Mutating a nanobody against ribosomal protein uL18

The target was uL18, a protein of the large ribosomal subunit. Its site was a mostly helical surface that mixed charged side chains with small and aliphatic ones.

Target sequence: MKTSAKRRETQRLRRHRRVRRKISGTAERPRLVVHRSSKHLQAEVVDDTSGRVLAAASTLSSELRKLRAEEKTNKTALSKAAGQLVAERARAAGVTRVVFDRGGYLYHGRVAAFAAGAREAGLEF

Starting nanobody: QVQLVESGGGLVQVGGSLRLSCVVSGSISSILIMGWYRQAPGKRREMVADIGLFGTAVYAGSVKGRFTISRDNAKKTSYLQMNNVKPEDTGVYYCRLNSKGEYWGQGTQVTVSS

Co-folded model of the target and the binder:
Amino acid sequence: MKTSAKRRETQRLRRHRRVRRKISGTAERPRLVVHRSSKHLQAEVVDDTSGRVLAAASTLSSELRKLRAEEKTNKTALSKAAGQLVAERARAAGVTRVVFDRGGYLYHGRVAAFAAGAREAGLEF
Amino acid sequence: QVQLVESGGGLVQVGGSLRLSCVVSGSISSILIMGWYRQAPGKRREMVADIGLFGTAVYAGSVKGRFTISRDNAKKTSYLQMNNVKPEDTGVYYCRLNSKGEYWGQGTQVTVSS
């Protein structure tokens, strides 16, 4: 018997598969995709034509260790910082324009904060 | 009030080294990207290097391996270490930052002589 958490994840994956039929990344405009867990968010910049990950970051990245340790830091602030970090790494890989893939998650909360951080740090989408 | 003040420019011999500094003063909440641009006489301003909040640096191909950008977030300062300079490095070097808007310094002259 599946738990309700497993049912929700299955439905998210179905939504994500539907999105992927419309969204694909190229070398010129890679796909910025997010994955969200209960505590953390991970992101990758992917060239779907080659299968290469051009940049990645997460709320667990070592560069964010001090921010994670601050008492007032919440999941949303950490997600925004992860967006800033992945954008820095994408720029170093020559990427400024992306197509954003929400990973089947709603565009609010941590996902919205992540997107805001990525835009502030120079990604266009 | 945001001000960018460059320093460290001057005359340097071919093959020599020079270190530029840019200090940011004024009320600014977060400095996401700090960078250096240069303009030679009769040419357009071009990117030399920039560095993100987390230390990721990007360089123009013409300076890669010779120049190093760094930043000190506590001091709101960026540095451009210029090694093995060439005549084509001559120009006015501008500090730039990108935050909520784009800010530029007044520039510092670097002249490479043989």

Structures and outcomes alike were a model's predictions, not laboratory results. Numbering runs sequentially along each chain rather than by an antibody scheme.

Initially, the binder's CDR2 supplied most of the interface. D50 formed a salt bridge with target R91, F54 lay against target L64, Q84, L85 and E88, and L53, F54 and T56 made backbone hydrogen bonds to E88. Each mutant was built from and compared with the best design so far, the incumbent. All mutations were in the binder.

1. L32F, G52P and G55S changed a CDR1 leucine that rested on target E120 and two CDR2 glycines that grazed target E88. Carrying them, the binder was predicted to bind worse than the incumbent, which stayed. No reliable pose emerged. Glycine permits backbone angles that other residues resist, so the loop may have been distorted.

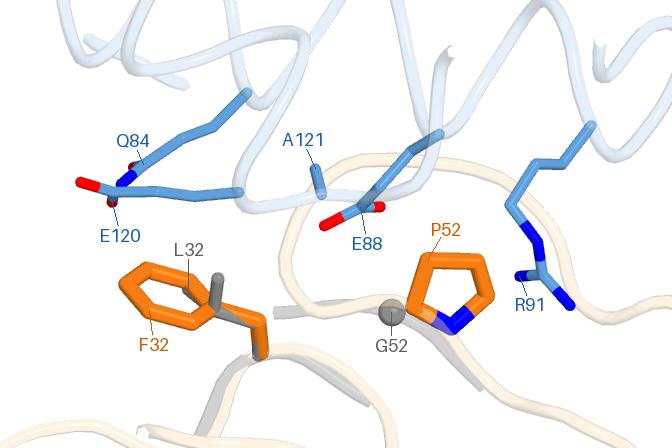
L32F and G52P overlaid on the earlier pose near target E88 and E120, with old side chains gray, new ones orange and target residues blue. The close-ups each come from a single predicted structure, whose polar contacts are dashed; a bond that most other predictions lack is treated as absent in the text.

2. L53I, T56V and V58R altered CDR2, where L53 and T56 hydrogen-bonded to target E88 and V58 brushed target R91 and A92. This mutant was expected to bind far more strongly and became the incumbent. The backbone bonds survived. V56 gave up threonine's side-chain bond but added packing on target R89, R58 lay against R91 and A92 despite the like charge, and F54 reached target A81. Broader packing plausibly explained the gain, though no mutation was isolated.

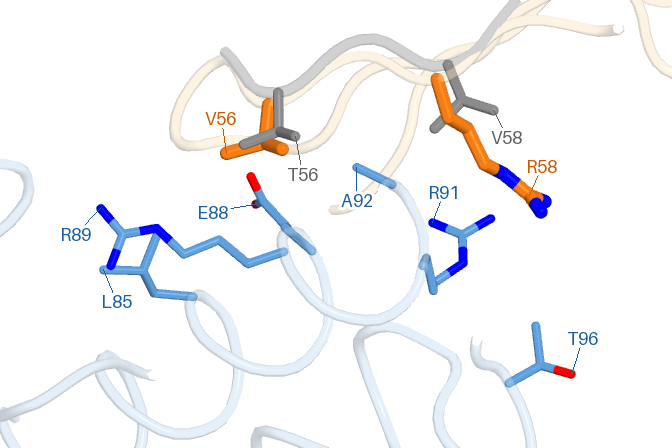
T56V and V58R beside target E88, R89, R91 and A92.

3. V56I and R58Q replaced the valine on target E88 and R89 and the arginine on target R91 and A92. For predicted binding, the pair was strongly detrimental and was dropped. I56 kept valine's contacts, while Q58 touched R91 but not A92. Removing the like charge brought no rescue, perhaps because arginine's reach mattered more or isoleucine fitted poorly.

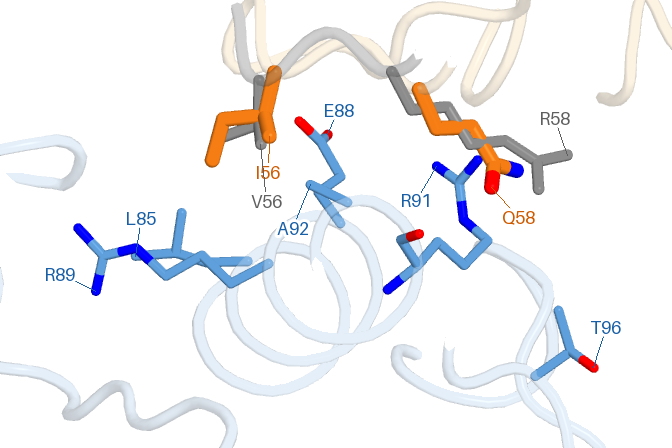
V56I and R58Q beside target E88, R89, R91 and A92.

4. G52R and R58K changed the glycine skimming target E88 and the arginine lying on target R91 and A92. With these engineered in, the binder was modelled as a far looser partner, and the incumbent stood. No pose could be trusted. Lysine preserved the charge at 58, but a long side chain at 52 may have crowded the loop.

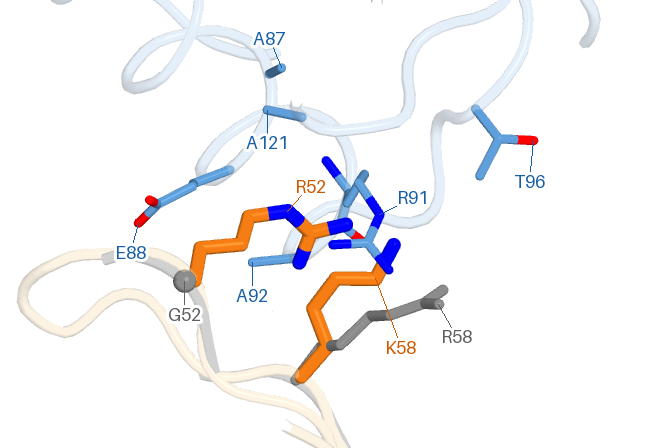
G52R and R58K overlaid on the earlier pose near target E88, R91 and A92.

5. D50E, V56I and R58G altered the salt bridge to target R91 and the packing on target E88, R89, R91 and A92. Against the incumbent, the computed outcome was sharply negative, and the mutant was discarded. Its placement was uncertain. A longer acid could have misaligned the bridge, while glycine left no side chain to cover A92.

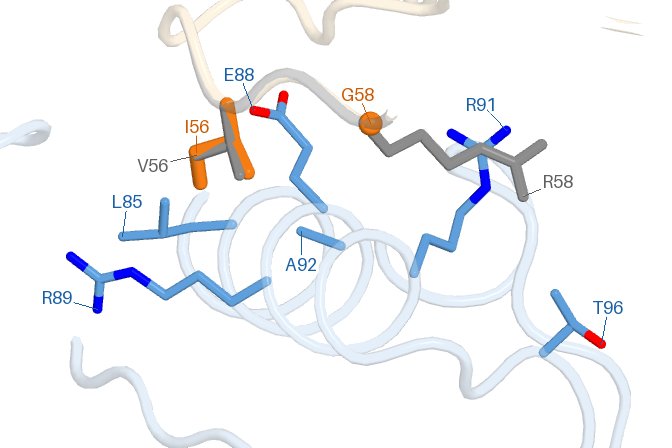
V56I and R58G overlaid on the earlier pose near target E88, R89, R91 and A92.

6. L32E and I33Y changed CDR1 residues that rested on target E120 and A121, respectively. Carrying both, the binder was predicted to bind better, and it became the incumbent. Y33 packed on target E88, R91 and A121 and hydrogen-bonded to the A121 backbone. These contacts probably outweighed the like charges now adjacent: binder E32 by E120, and binder R96 by R91. F54 lost a contact with target E63.

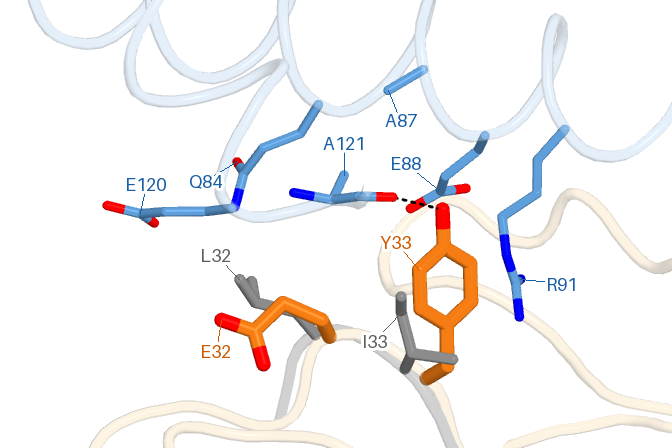
L32E and I33Y among target E88, R91, E120 and A121.

7. I53V, F54Y and G55V altered the CDR2 tip, which gripped target E88 through its backbone and laid F54 on target L64, A81, Q84 and L85. The mutant was expected to bind much less strongly and was set aside. The contacts did not explain this, since they persisted and Y54 added a hydrogen bond to Q84. Strain from valine at 55 was one possibility.

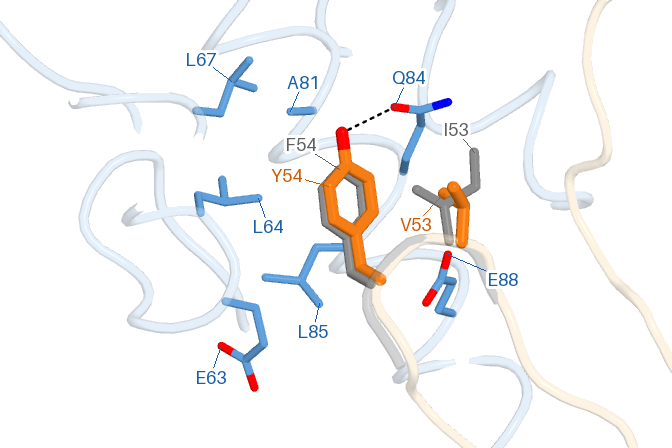
I53V and F54Y near target L64, A81, Q84, L85 and E88.

8. E32P and N98K replaced the glutamate near target E120 and a CDR3 asparagine with no steady contact. For predicted binding, the pair was about neutral, so the incumbent remained. P32 only grazed target E88, E120 and A121, and K98 found no lasting partner. The like charge at 32 apparently had cost little.

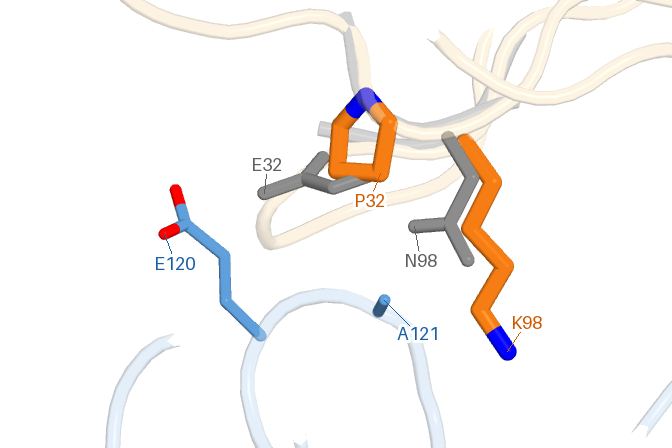
E32P and N98K with target E120 and A121.

9. V56I and N98D changed the valine that packed on target E88 and R89 and the unengaged asparagine. With both introduced, the binder was modelled as a much looser partner and was not kept. The pose shifted, I56 lost the backbone bond to E88, and R58 left target A92. D98 made no steady contact. Isoleucine had now featured in three poor mutants, suggesting limited room at 56, though it was never tested alone.

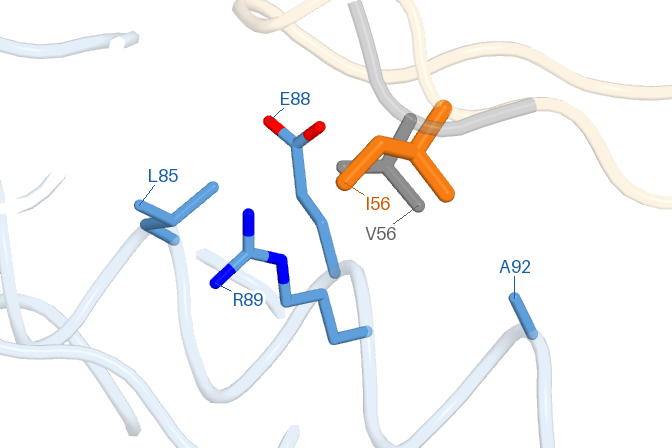
V56I beside target L85, E88, R89 and A92.

10. S30K and Y33I replaced a CDR1 serine without steady contacts and the tyrosine spanning target E88, R91 and A121. The computed outcome was negative, leaving the incumbent in place. K30 hydrogen-bonded to target Q84, but I33 kept only packing on A121. The new bond seemingly could not repay the loss of the ring and hydroxyl.

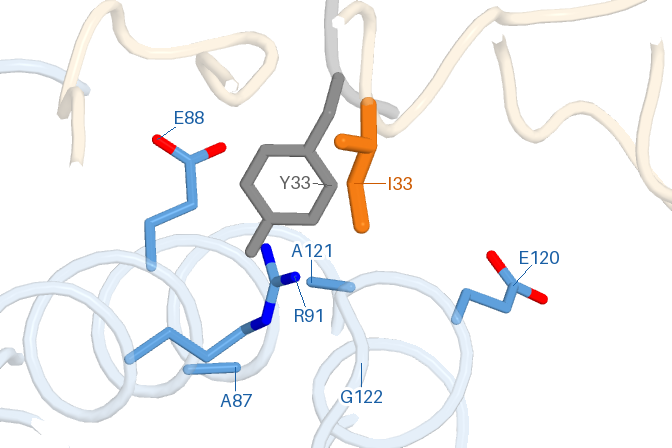
Y33I near target E88, R91 and A121.

11. S30K, E32P and N98K changed two unengaged residues and the glutamate beside target E120. Carrying all three, the binder was predicted to bind about like the incumbent, which stayed. K30 sat near the like charge of target K80, P32 brushed E120, and K98 stayed free. Adding S30K to mutant 8 thus changed little, pointing to Y33I as the liability in mutant 10.

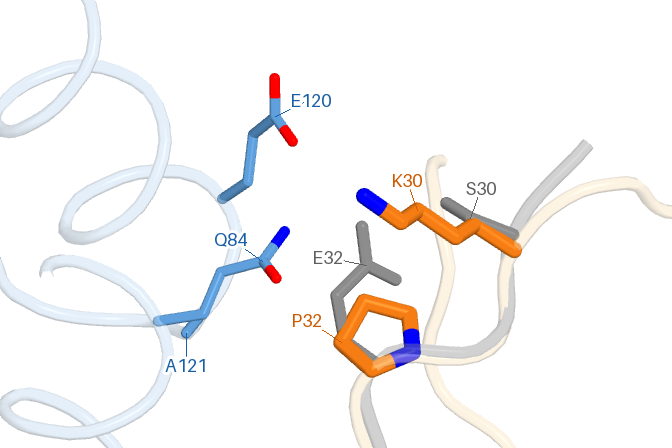
S30K and E32P with target Q84, E120 and A121.

12. Y33F, D50S and F54A removed the hydroxyl at target A121, the acid paired with target R91 and the ring on target L64 and L85. This mutant was expected to bind far less strongly and was dropped. It docked differently, with F33 on target E44 and A56, A54 on target Q42, and S50 unengaged. Weakening several anchors together probably released the original site.

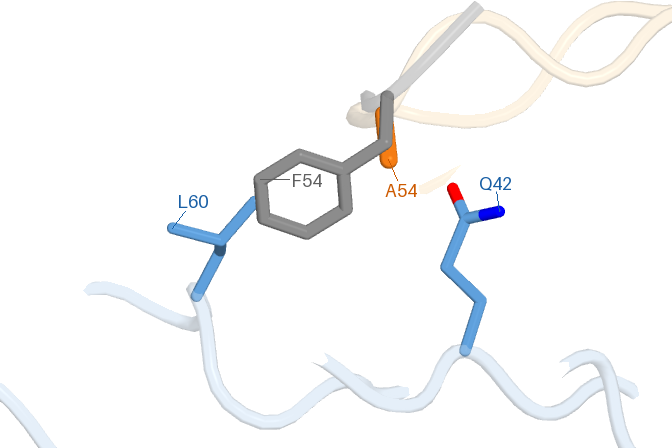
F54A near target Q42 and L60, with the old binder overlaid on the new pose.

13. I28V and Y33I changed a CDR1 residue without steady contacts and the tyrosine bonded to target A121. For predicted binding, they were strongly detrimental, and the incumbent held. I33 touched target R91 and A121 but lost the hydrogen bond and target E88. V28 stayed unengaged, so the contacts left unclear why the loss exceeded that of mutant 10.

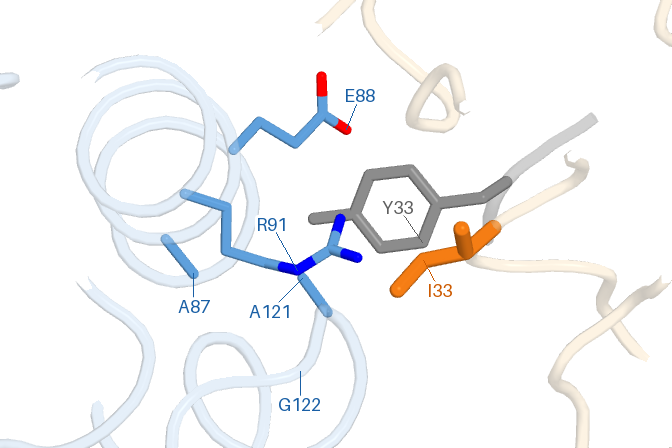
Y33I beside target E88, R91 and A121.

14. Y33I and N98K replaced the tyrosine on target E88, R91 and A121 and the free asparagine. So modified, the binder was modelled as a looser partner and was passed over. K98 hydrogen-bonded to the backbone of target E120, while I33 merely skimmed R91, A121 and G122. Since N98K had been tolerated elsewhere, losing tyrosine was the likelier cause.

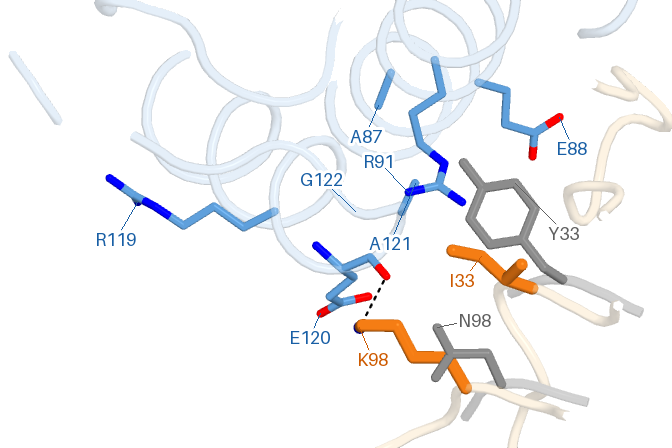
Y33I and N98K near target R91, E120, A121 and G122.

15. G52Y and G55K put large side chains on the glycines bordering target E88. The computed outcome was strongly negative, and the incumbent remained. The binder adopted another pose, with Y52 against target H35, Q42 and E44 and K55 unengaged. The loop probably could not carry this bulk at its original site.

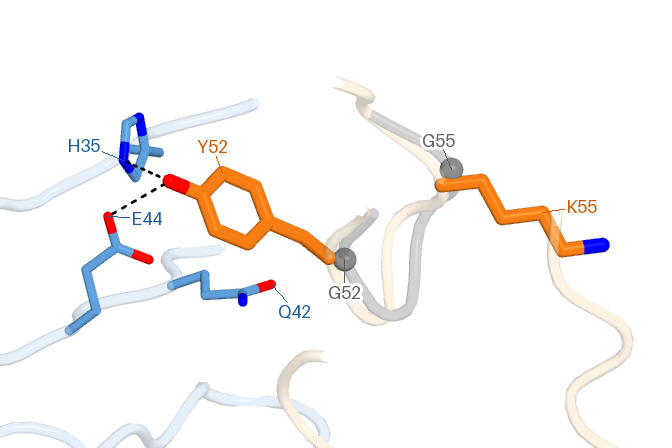
G52Y and G55K with target H35, Q42 and E44, the old binder overlaid on the new pose.

16. E32Y and Y33E exchanged the glutamate by target E120 and the tyrosine on target E88, R91 and A121. Carrying the swap, the binder was predicted to bind far worse, and it was discarded. Y32 packed on E120, and E33 formed a salt bridge with R91. Charge pairing apparently could not replace tyrosine's packing and hydrogen bond at 33.

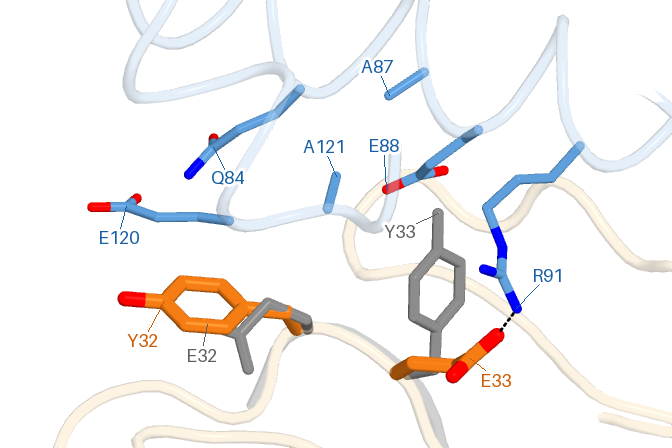
E32Y and Y33E among target E88, R91, E120 and A121.

17. I53L and R58W changed a residue whose backbone bonded to target E88 and the arginine on target R91 and A92. The mutant was expected to bind much less strongly and was not retained. L53 kept the bond and W58 packed on the same residues, so the contacts offered no explanation. Isoleucine's branching or arginine's flexibility may have mattered.

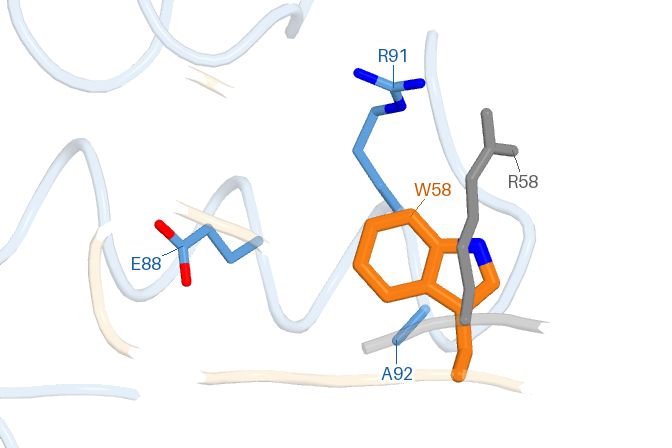
R58W beside target E88, R91 and A92.

18. Y33A and I53P replaced the tyrosine against target E88, R91 and A121 and the isoleucine bonded to E88. For predicted binding, the pair was severely detrimental, and the incumbent stood. No dependable pose was found. Alanine lacked the ring and proline lacked a backbone NH, so both loops may have lost their hold.

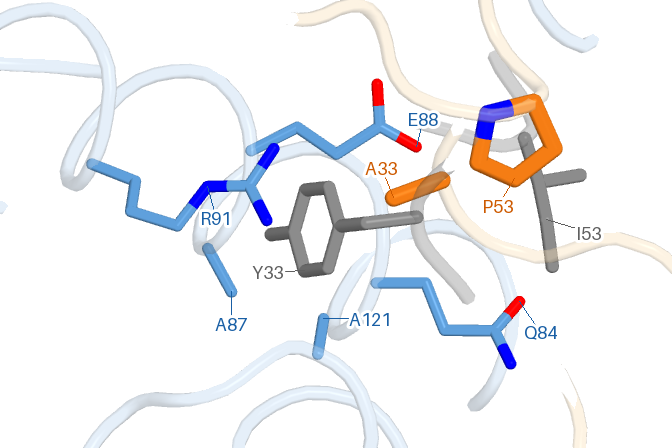
Y33A and I53P overlaid on the earlier pose near target E88, R91 and A121.

The best design was mutant 6, carrying L32E, I33Y, L53I, T56V and V58R. It was predicted to bind far better than the starting nanobody, with moderate confidence in its interface.

Final nanobody: QVQLVESGGGLVQVGGSLRLSCVVSGSISSIEYMGWYRQAPGKRREMVADIGIFGVARYAGSVKGRFTISRDNAKKTSYLQMNNVKPEDTGVYYCRLNSKGEYWGQGTQVTVSS

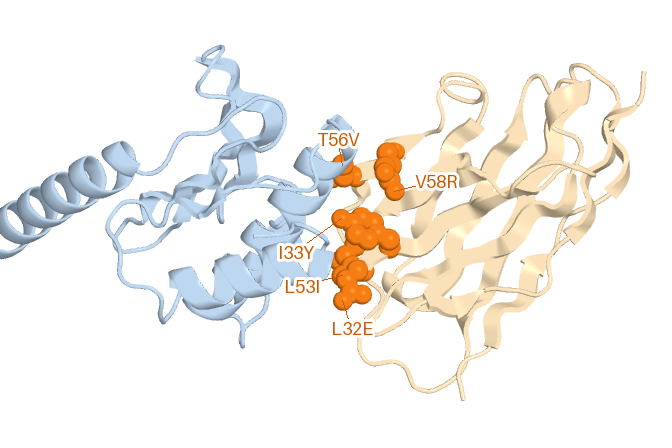
The final complex, with the target pale blue, the binder pale orange and side chains differing from the start as orange spheres.

The predictions favored a binder that surrounded target E88 and R91. Binder positions 53, 54 and 56 supplied backbone hydrogen bonds to E88, with isoleucine at 53, phenylalanine on the L64, A81 and L85 patch, and compact valine at 56. Aspartate at 50 paired with R91, and arginine at 58 covered R91 and A92. Tyrosine at 33 had the clearest support, combining broad packing with a hydrogen bond to the A121 backbone. Positions 30, 32 and 98 tolerated some change.

The predictions disfavored mutants that replaced G52, G55, Y33 or R58, or enlarged V56, although these mutations always came in combination. Neither extra hydrogen bonds nor relief of like charges compensated in the modelled binding when the central contacts were disturbed.